Student: The target is a cyanobacterial transcriptional regulator of the HxlR family. What chemical problem does its site pose for a nanobody?

Tutor: The surface is mostly helical and mixes nonpolar side chains with charged and polar ones. A binder has to cover the greasy parts without stranding polar groups away from water or a partner. All the structures and binding effects here are computed estimates, untested by experiment.

Student: Here is the target: MVPNNEQIILGADCPMRQMLDLLGDKWTPPVLYLLSSGTKRYTDFQRQIPGISKKMLTQTLRRLESAGVVNRTVYPIVPPKVEYNLTPFGEKLIEPIAGLAEWAWQHQEELKLVSERQQMSLSSQKLKL

And here is the starting nanobody: EVQLVESGGGLVQPGGSLTLSCAASGFTIRYLYPAWYRQAPGKKRELVAGIGFSGTTNYMDSVKGRFTISRDNAKNSVYLQMNSLRAEDTAVYYCATRGLLFGREEGVWGQGTLVTVSS

Modelled complex:
């Protein structure tokens, strides 16, 4: 059921805006999507998310933990084992993310064209020296 | 560890049917994009059928109406029902998950199961 059938609410406390603020980081959807298949260790993210730096991964995982989306578990063994998994709330976020990922795969040729158009525009600016 | 295991291949006569199964272990396929590929001797591997997390399916033209892909998330499995089989369907069939989430373009692959259609 939508809030107030008479109009769409787009204010600062809008649930859509709050969700976009939570998921708007470039690395949050990939991290959460990887966790949708099971518990992960830090090195799993580094290996499976191309282009993510240690700094960005650490910041993303800390933000998601503080938001109650991801659990971080430290096992008291030598050396310490650290694992990440989704909270119950984090699990609810996977369905919208998976839907976006599926849409992207279905339209990947169109998305490649978007990238190519942007590259051609930048190259035109550099044609003279 | 992380693997896909295909089963159900074999020898069948033209016009016959087979059901291929693909079981995932070590990971959950619910939100991934499983697909079936095939490769005949001397030919390139080709996409046969895929299924999204929402149940949306796609098929190569030559198998539309004859093959049906399905998934069972509770069993962490994917299936390919192949009906009205033809000699041209002879190939090794592979189950795979598609996605960049594993740091690879093609994702996880099974070892394959041979389907031979011959009289």
């Amino acid at each position: 059921m939508v809030p107030n059938n008479e109009q769409i609410i787009l204010g600062a406390d809008c649930p859509m805006r709050q969700m976009l603020d939570l998921l708007g980081d470039k690395w949050t959807p990939p991290v959460l999507y990887l966790l949708s298949s099971g518990t992960k260790r830090y090195t799993d993210f580094q290996r499976q998310i191309p282009g993510i730096s240690k700094k960005m991964l650490t910041q993303t995982l800390r933000r998601l933990e503080s938001a109650g989306v991801v659990n971080r578990t430290v096992y008291p063994i030598v050396p310490p084992k650290v694992e990440y998994n989704l909270t119950p709330f984090g699990e609810k976020l996977i369905e919208p993310i998976a839907g976006l990922a599926e849409w992207a795969w279905q339209h990947q040729e169109e998305l490649k064209l978007v990238s190519e158009r942007q590259q051609m525009s930048l190259s035109s600016q550099k044609l003279k020296l | 560890e992380v693997q896909l295991v295909e089963s159900g291949g074999g020898l069948v006569q033209p016009g016959g049917s087979l059901t291929l199964s693909c079981a995932a272990s070590g990971f959950t396929i619910r939100y991934l994009y499983p697909a079936w590929y095939r490769q005949a001797p001397g030919k390139k591997r080709e996409l046969v059928a895929g299924i999204g997390f929402s149940g949306t399916t796609n098929y190569m033209d030559s198998v539309k109406g004859r093959f049906t892909i399905s998934r069972d998330n509770a069993k962490n499995s994917v299936y390919l029902q192949m009906n009205s089989l033809r000699a041209e369907d002879t190939a090794v069939y592979y189950c795979a998950t598609r996605g960049l989430l594993f740091g690879r373009e093609e994702g996880v692959w099974g070892q394959g199961t041979l389907v031979t259609v011959s009289s």

Tutor: Numbering runs sequentially along each chain, not by an antibody scheme. Each mutant comes from the best binder so far, the parent sequence.

Student: After F27L and Y33E, how well does this binder bind?

Tutor: Probably less well than before, the prediction says. Both swaps remove aromatic rings from the binder's CDR1 loop, and one adds a negative charge. Neither parent nor mutant has a reliable placement on the target, so contacts cannot explain it.

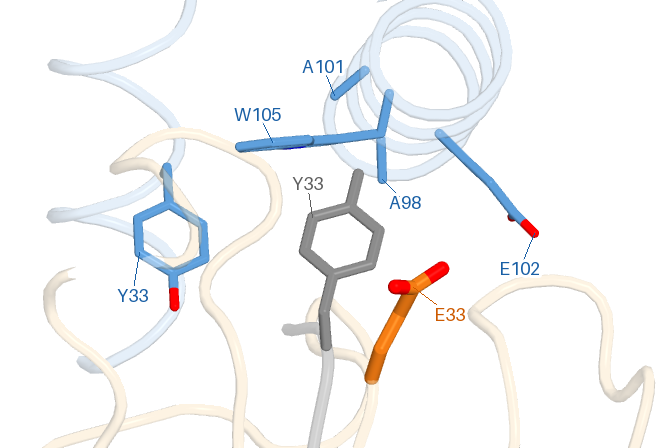
Binder swap Y33E, old side chain gray and new orange, with target Tyr33, Ala98, Ala101, Glu102 and Trp105 in blue. Throughout, dashed lines are the polar contacts of just the one model drawn; the discussion ignores those that don't recur across predictions.

Student: Briefly: F102Q with G103Y, and binding?

Tutor: They are predicted to impair it. In CDR3, a ring becomes a polar amide and a flexible glycine becomes bulky. The docking stays uncertain, and the parent stands.

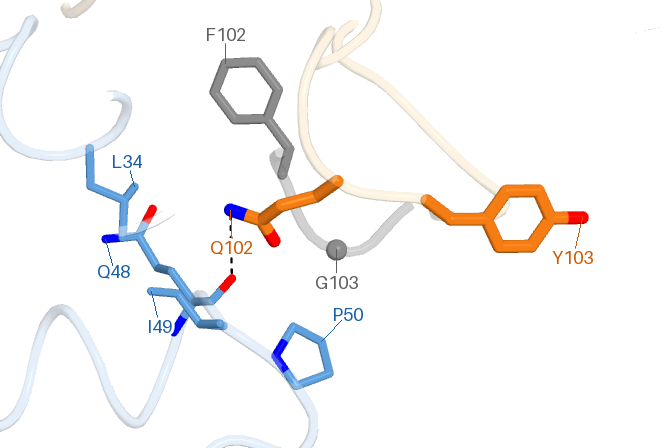
F102Q and G103Y with target Leu34, Gln48, Ile49 and Pro50, the old binder laid onto the new pose.

Student: Explain what L32I and S54N do to binding.

Tutor: They impair predicted binding. The first moves a side-chain branch closer to the CDR1 backbone, and the second trades a CDR2 hydroxyl for an amide. There is no dependable interface to interpret.

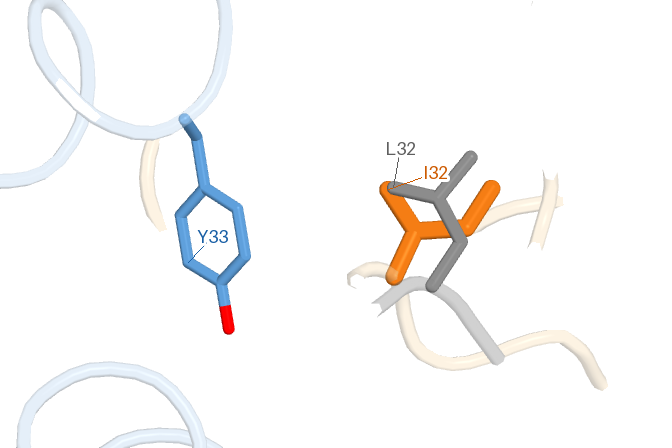
L32I with target Tyr33.

Student: Which direction does binding move with L32P and F53K?

Tutor: Downward, as computed. Proline restricts the CDR1 backbone, while lysine puts a charge in place of a CDR2 ring. Either might be costly, but the binder's position remains unresolved.

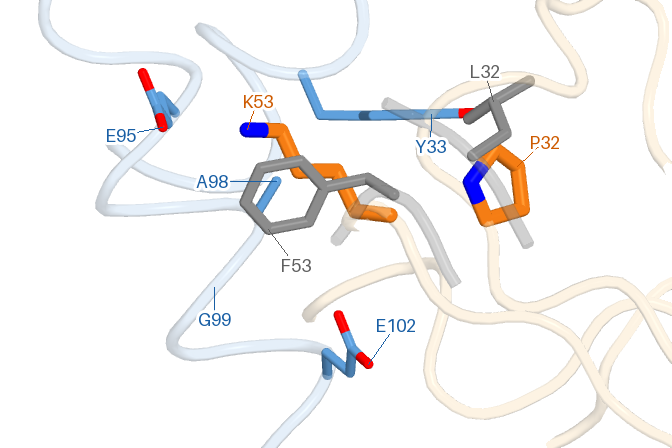
L32P and F53K with target Tyr33, Glu95, Ala98, Gly99 and Glu102.

Student: After Y31N and G52A, how well does it bind?

Tutor: Less well than before, by prediction. CDR1 loses a large aromatic surface and CDR2 gains a methyl group. Without a credible complex, the cause stays open.

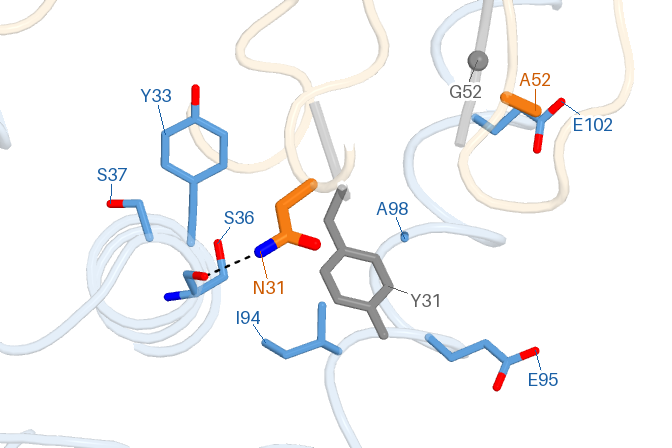
Y31N and G52A with target Tyr33, Ser36, Ser37, Ile94, Glu95, Ala98 and Glu102.

Student: Briefly: F27L with T56V?

Tutor: The pair impairs modelled binding. Alongside the CDR1 swap, valine replaces a CDR2 hydroxyl with a methyl. Both mutants carrying F27L fare worse, but neither isolates it or docks convincingly.

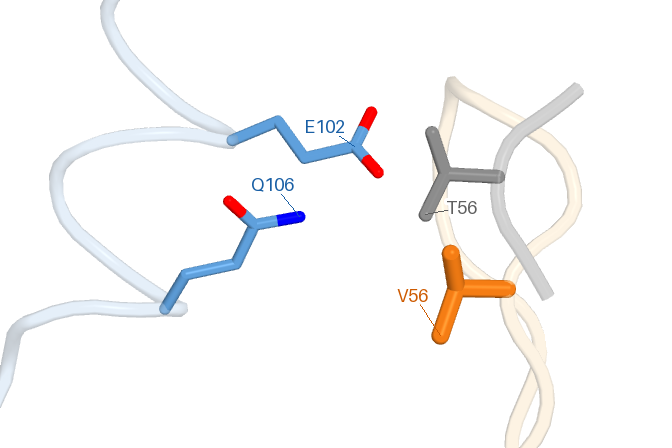
T56V with target Glu102 and Gln106.

Student: Explain what F102S and G103Y do.

Tutor: They are expected to impair binding. In effect, the ring moves one place along CDR3 and leaves a small polar serine behind. No trustworthy contacts emerge, and the start is still the parent sequence.

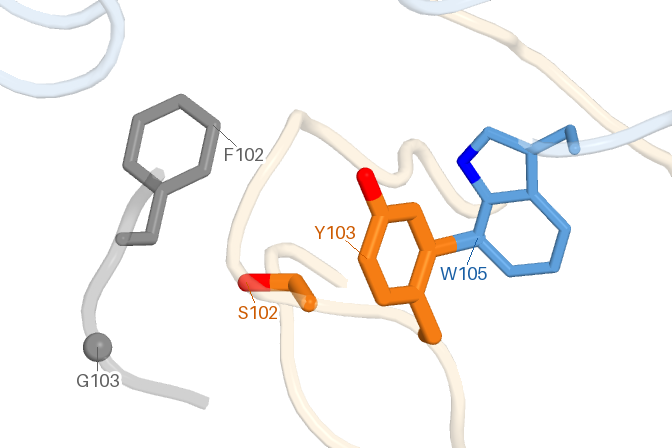
F102S and G103Y with target Trp105, the old binder laid onto the new pose.

Student: Which direction does binding move with G52F and G103S?

Tutor: Upward, in the prediction, and the binder now takes a defined position. Its new Phe52 in CDR2 lies against target Glu102, Trp105 and Gln106, while Ser103 in CDR3 makes no consistent contact. A ring can cover helix surface that glycine cannot reach, which plausibly helps, though serine might also steady its loop. Both swaps enter the parent sequence.

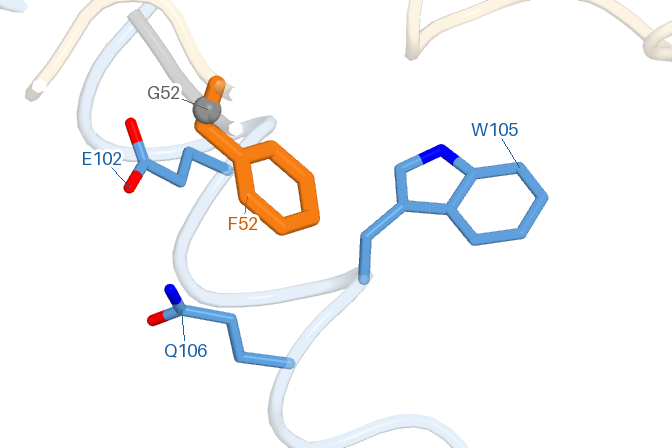
G52F with target Glu102, Trp105 and Gln106.

Student: After F27R and F52M, how well does it bind?

Tutor: Probably far less well, as modelled. In the parent, Phe27 only grazes target Ser37, while Phe52 covers the patch around target Trp105. The mutant loses its defined placement. Flexible methionine may be a poor substitute for a flat ring, but the new CDR1 charge could also matter.

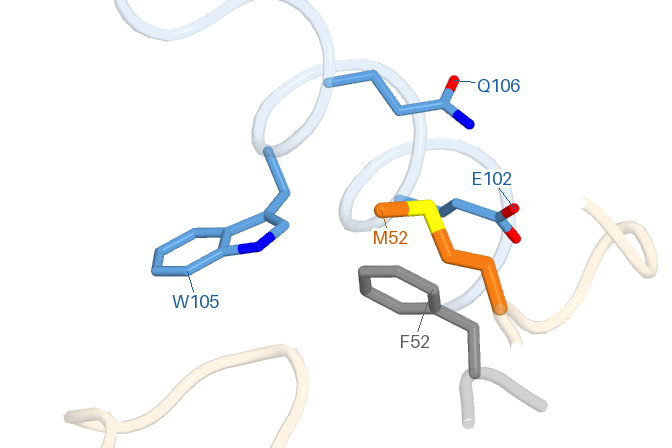
F52M with target Glu102, Trp105 and Gln106.

Student: Briefly: F52K with E106Q, and binding?

Tutor: They are predicted to impair it severely, and the docking becomes uncertain. The binder's Glu106, in CDR3, only brushes target Gln48 and Pro50 in the parent. That makes exchanging the well-packed Phe52 for a charged chain the likelier cause, though it is not isolated.

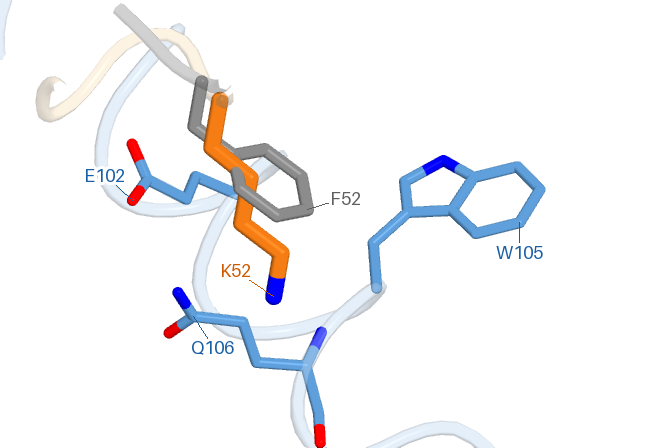
F52K with target Glu102, Trp105 and Gln106, the mutant laid onto the earlier design's pose.

Student: Explain what F52N and S54N do.

Tutor: They greatly impair computed binding, leaving no reliable complex. Besides removing the ring, this mutant alters the binder's Ser54, which hydrogen-bonds to target Glu102 in the parent. Methionine, lysine and asparagine at 52 all accompany large losses, suggesting that the ring matters, although each comes with a second swap.

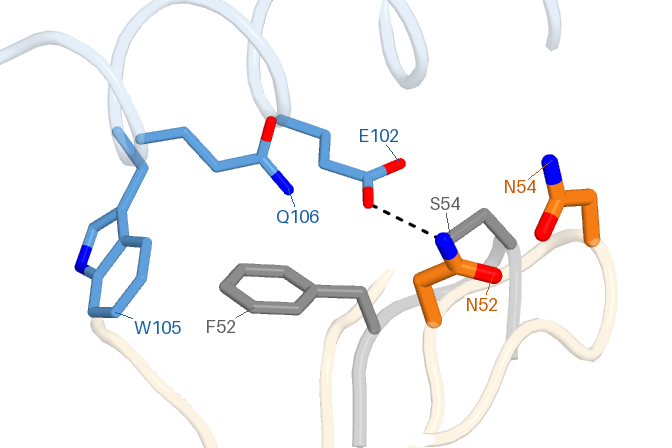
F52N and S54N with target Glu102, Trp105 and Gln106.

Student: Which direction does binding move with L32W and F53M?

Tutor: Downward, by prediction. The binder's Trp32 rests on target Tyr33, as leucine does. Its Met53 keeps target Glu95 and Ala98 but lacks phenylalanine's contacts with Gly99 and Glu102. Elsewhere, binder Thr28 loses its packing and backbone hydrogen bond with target Ser37. Binder Arg30 gains a salt bridge to target Glu95, and binder Leu101 reaches target Pro30, but apparently these do not compensate.

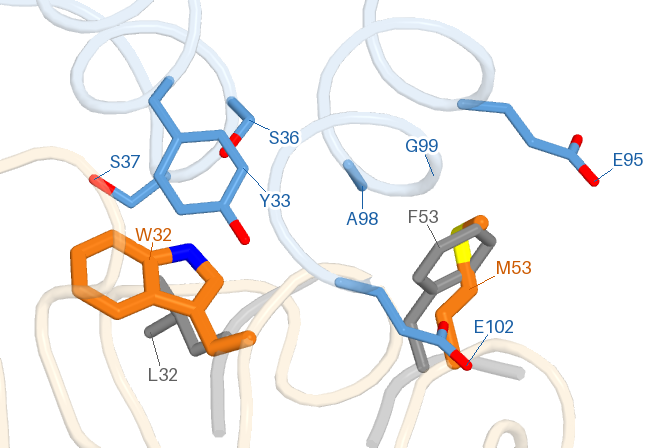
L32W and F53M with target Tyr33, Ser36, Ser37, Glu95, Ala98, Gly99 and Glu102.

Student: After L101G and F102P, how well does it bind?

Tutor: Far less well, the prediction says. In the parent's CDR3, Leu101 touches target Tyr33 and Ala101, and Phe102 touches target Tyr33, Leu34 and Ile49. The mutant has no settled placement. Removing both large nonpolar side chains may strip away an anchor, and glycine and proline could also reshape the loop.

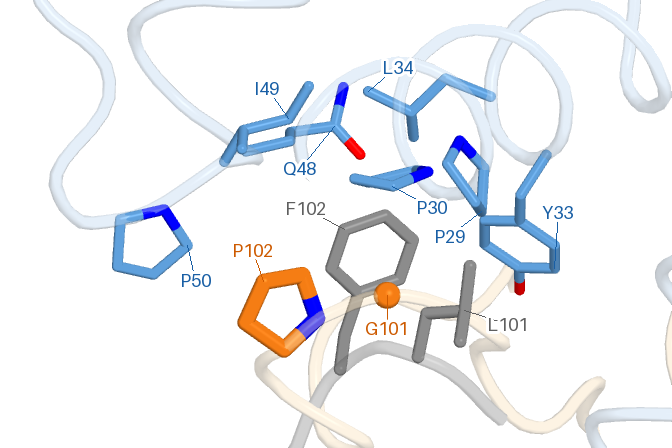
L101G and F102P with target Pro29, Pro30, Tyr33, Leu34, Gln48, Ile49 and Pro50.

Student: Briefly: L101F and binding?

Tutor: It improves predicted binding and joins the parent sequence. The binder's Phe101 keeps target Tyr33 and Ala101 and adds Pro29, Pro30 and Ile97. Its neighbour Phe102 gives up target Tyr33 and Leu34 and picks up Pro50. This swap stands alone, so it earns the credit, probably because the larger ring fills the nonpolar space between target helices more completely.

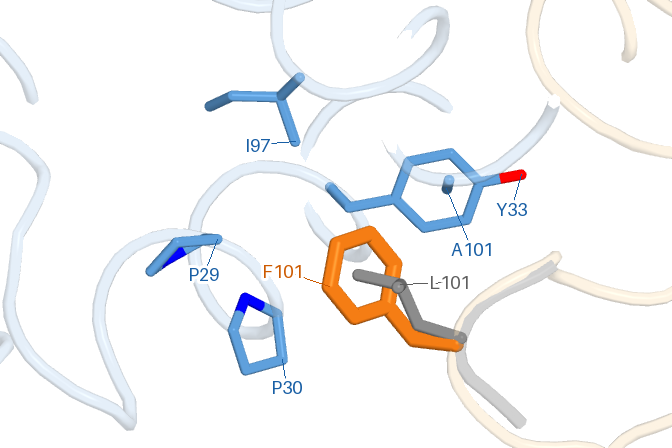
L101F with target Pro29, Pro30, Tyr33, Ile97 and Ala101.

Student: Explain what F102P and R104S do.

Tutor: They enhance modelled binding, and both are carried forward. Binder Phe102 touches target Pro30, Ile49 and Pro50, whereas proline keeps only Pro50. However, binder Ser104 lies against target Gln48 and forms a hydrogen bond between their backbones, where arginine has no lasting contact. Binder Glu105 gains packing and a salt bridge with target Arg47, and binder Ser54 gains a backbone hydrogen bond to target Glu102.

Together the swaps may shape CDR3 to fit this polar edge. They also suggest that L101G is the costlier half of the earlier proline mutant, though the surrounding sequences differ.

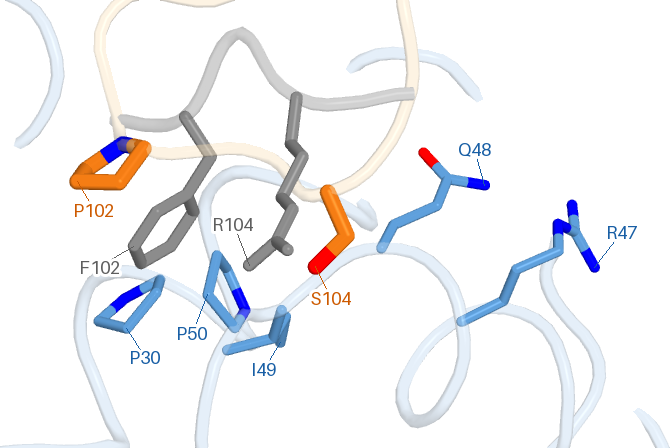
F102P and R104S with target Pro30, Arg47, Gln48, Ile49 and Pro50.

Student: Which direction does binding move with Y31F and R98S?

Tutor: Sharply downward, as computed. In CDR1, Phe31 keeps tyrosine's backbone hydrogen bond to target Tyr33 and its contacts with Ile94, Glu95 and Ala98, and adds Ser36. In CDR3, Arg98 only skims target Trp105, and serine has no steady partner.

Those changes explain little, but elsewhere binder Leu100 loses its packing and backbone hydrogen bond with target Trp105, and binder Pro102 leaves target Pro50. New contacts from binder Phe27 to target Ser37 and binder Thr56 to target Glu102 seem insufficient. Arg98 may support the shape of CDR3, though the missing tyrosine hydroxyl could matter too.

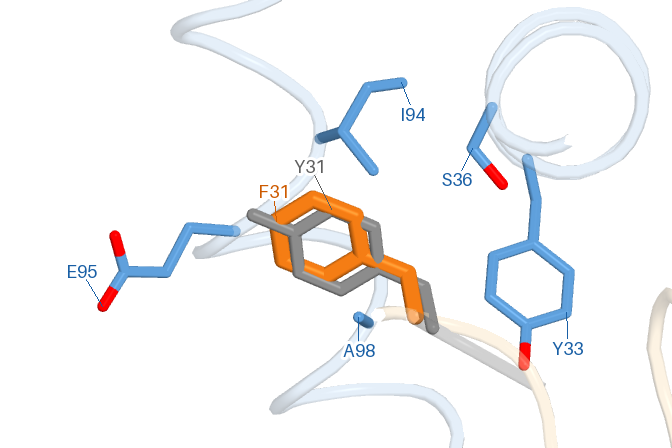
Y31F with target Tyr33, Ser36, Ile94, Glu95 and Ala98.

Student: Which design comes out best overall?

Tutor: The one carrying G52F, L101F, F102P, G103S and R104S. Its predicted binding is far better than the start's, with moderate confidence in the interface. Its sequence is: EVQLVESGGGLVQPGGSLTLSCAASGFTIRYLYPAWYRQAPGKKRELVAGIFFSGTTNYMDSVKGRFTISRDNAKNSVYLQMNSLRAEDTAVYYCATRGLFPSSEEGVWGQGTLVTVSS

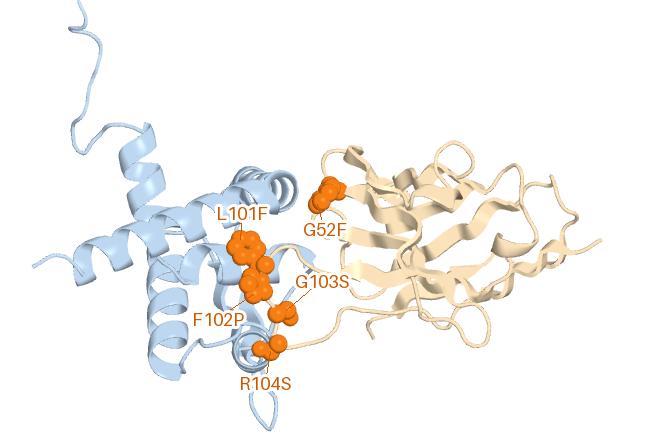
The whole final complex, target pale blue and binder pale orange, with side chains that differ from the start as orange spheres.

Student: So what does this target want from a binder?

Tutor: The predictions favor aromatic rings at binder position 101, against target Pro29, Pro30, Tyr33, Ile97 and Ala101, and at 52, against target Glu102 and Trp105. The evidence is cleanest for 101. The binder's Tyr31 and Phe53 add rings along the helix around target Ala98, while its nonpolar Leu32 and Leu100 cover target Tyr33, with Leu100 also reaching target Trp105.

Around that core, they favor polar partners: binder Thr28 with target Ser37, binder Ser54 with target Glu102, and acidic binder Glu105 with target Arg47. A compact CDR3 stretch of Pro102, Ser103 and Ser104 suits target Pro50 and Gln48, partly through backbone hydrogen bonds.

On the evidence of paired swaps, they disfavor flexible or polar replacements for the rings at binder positions 52 and 53, stripping the bulk from 101 and 102 together, and changing Tyr31 and Arg98 together. Even a residue with little target contact may hold its neighbours in place.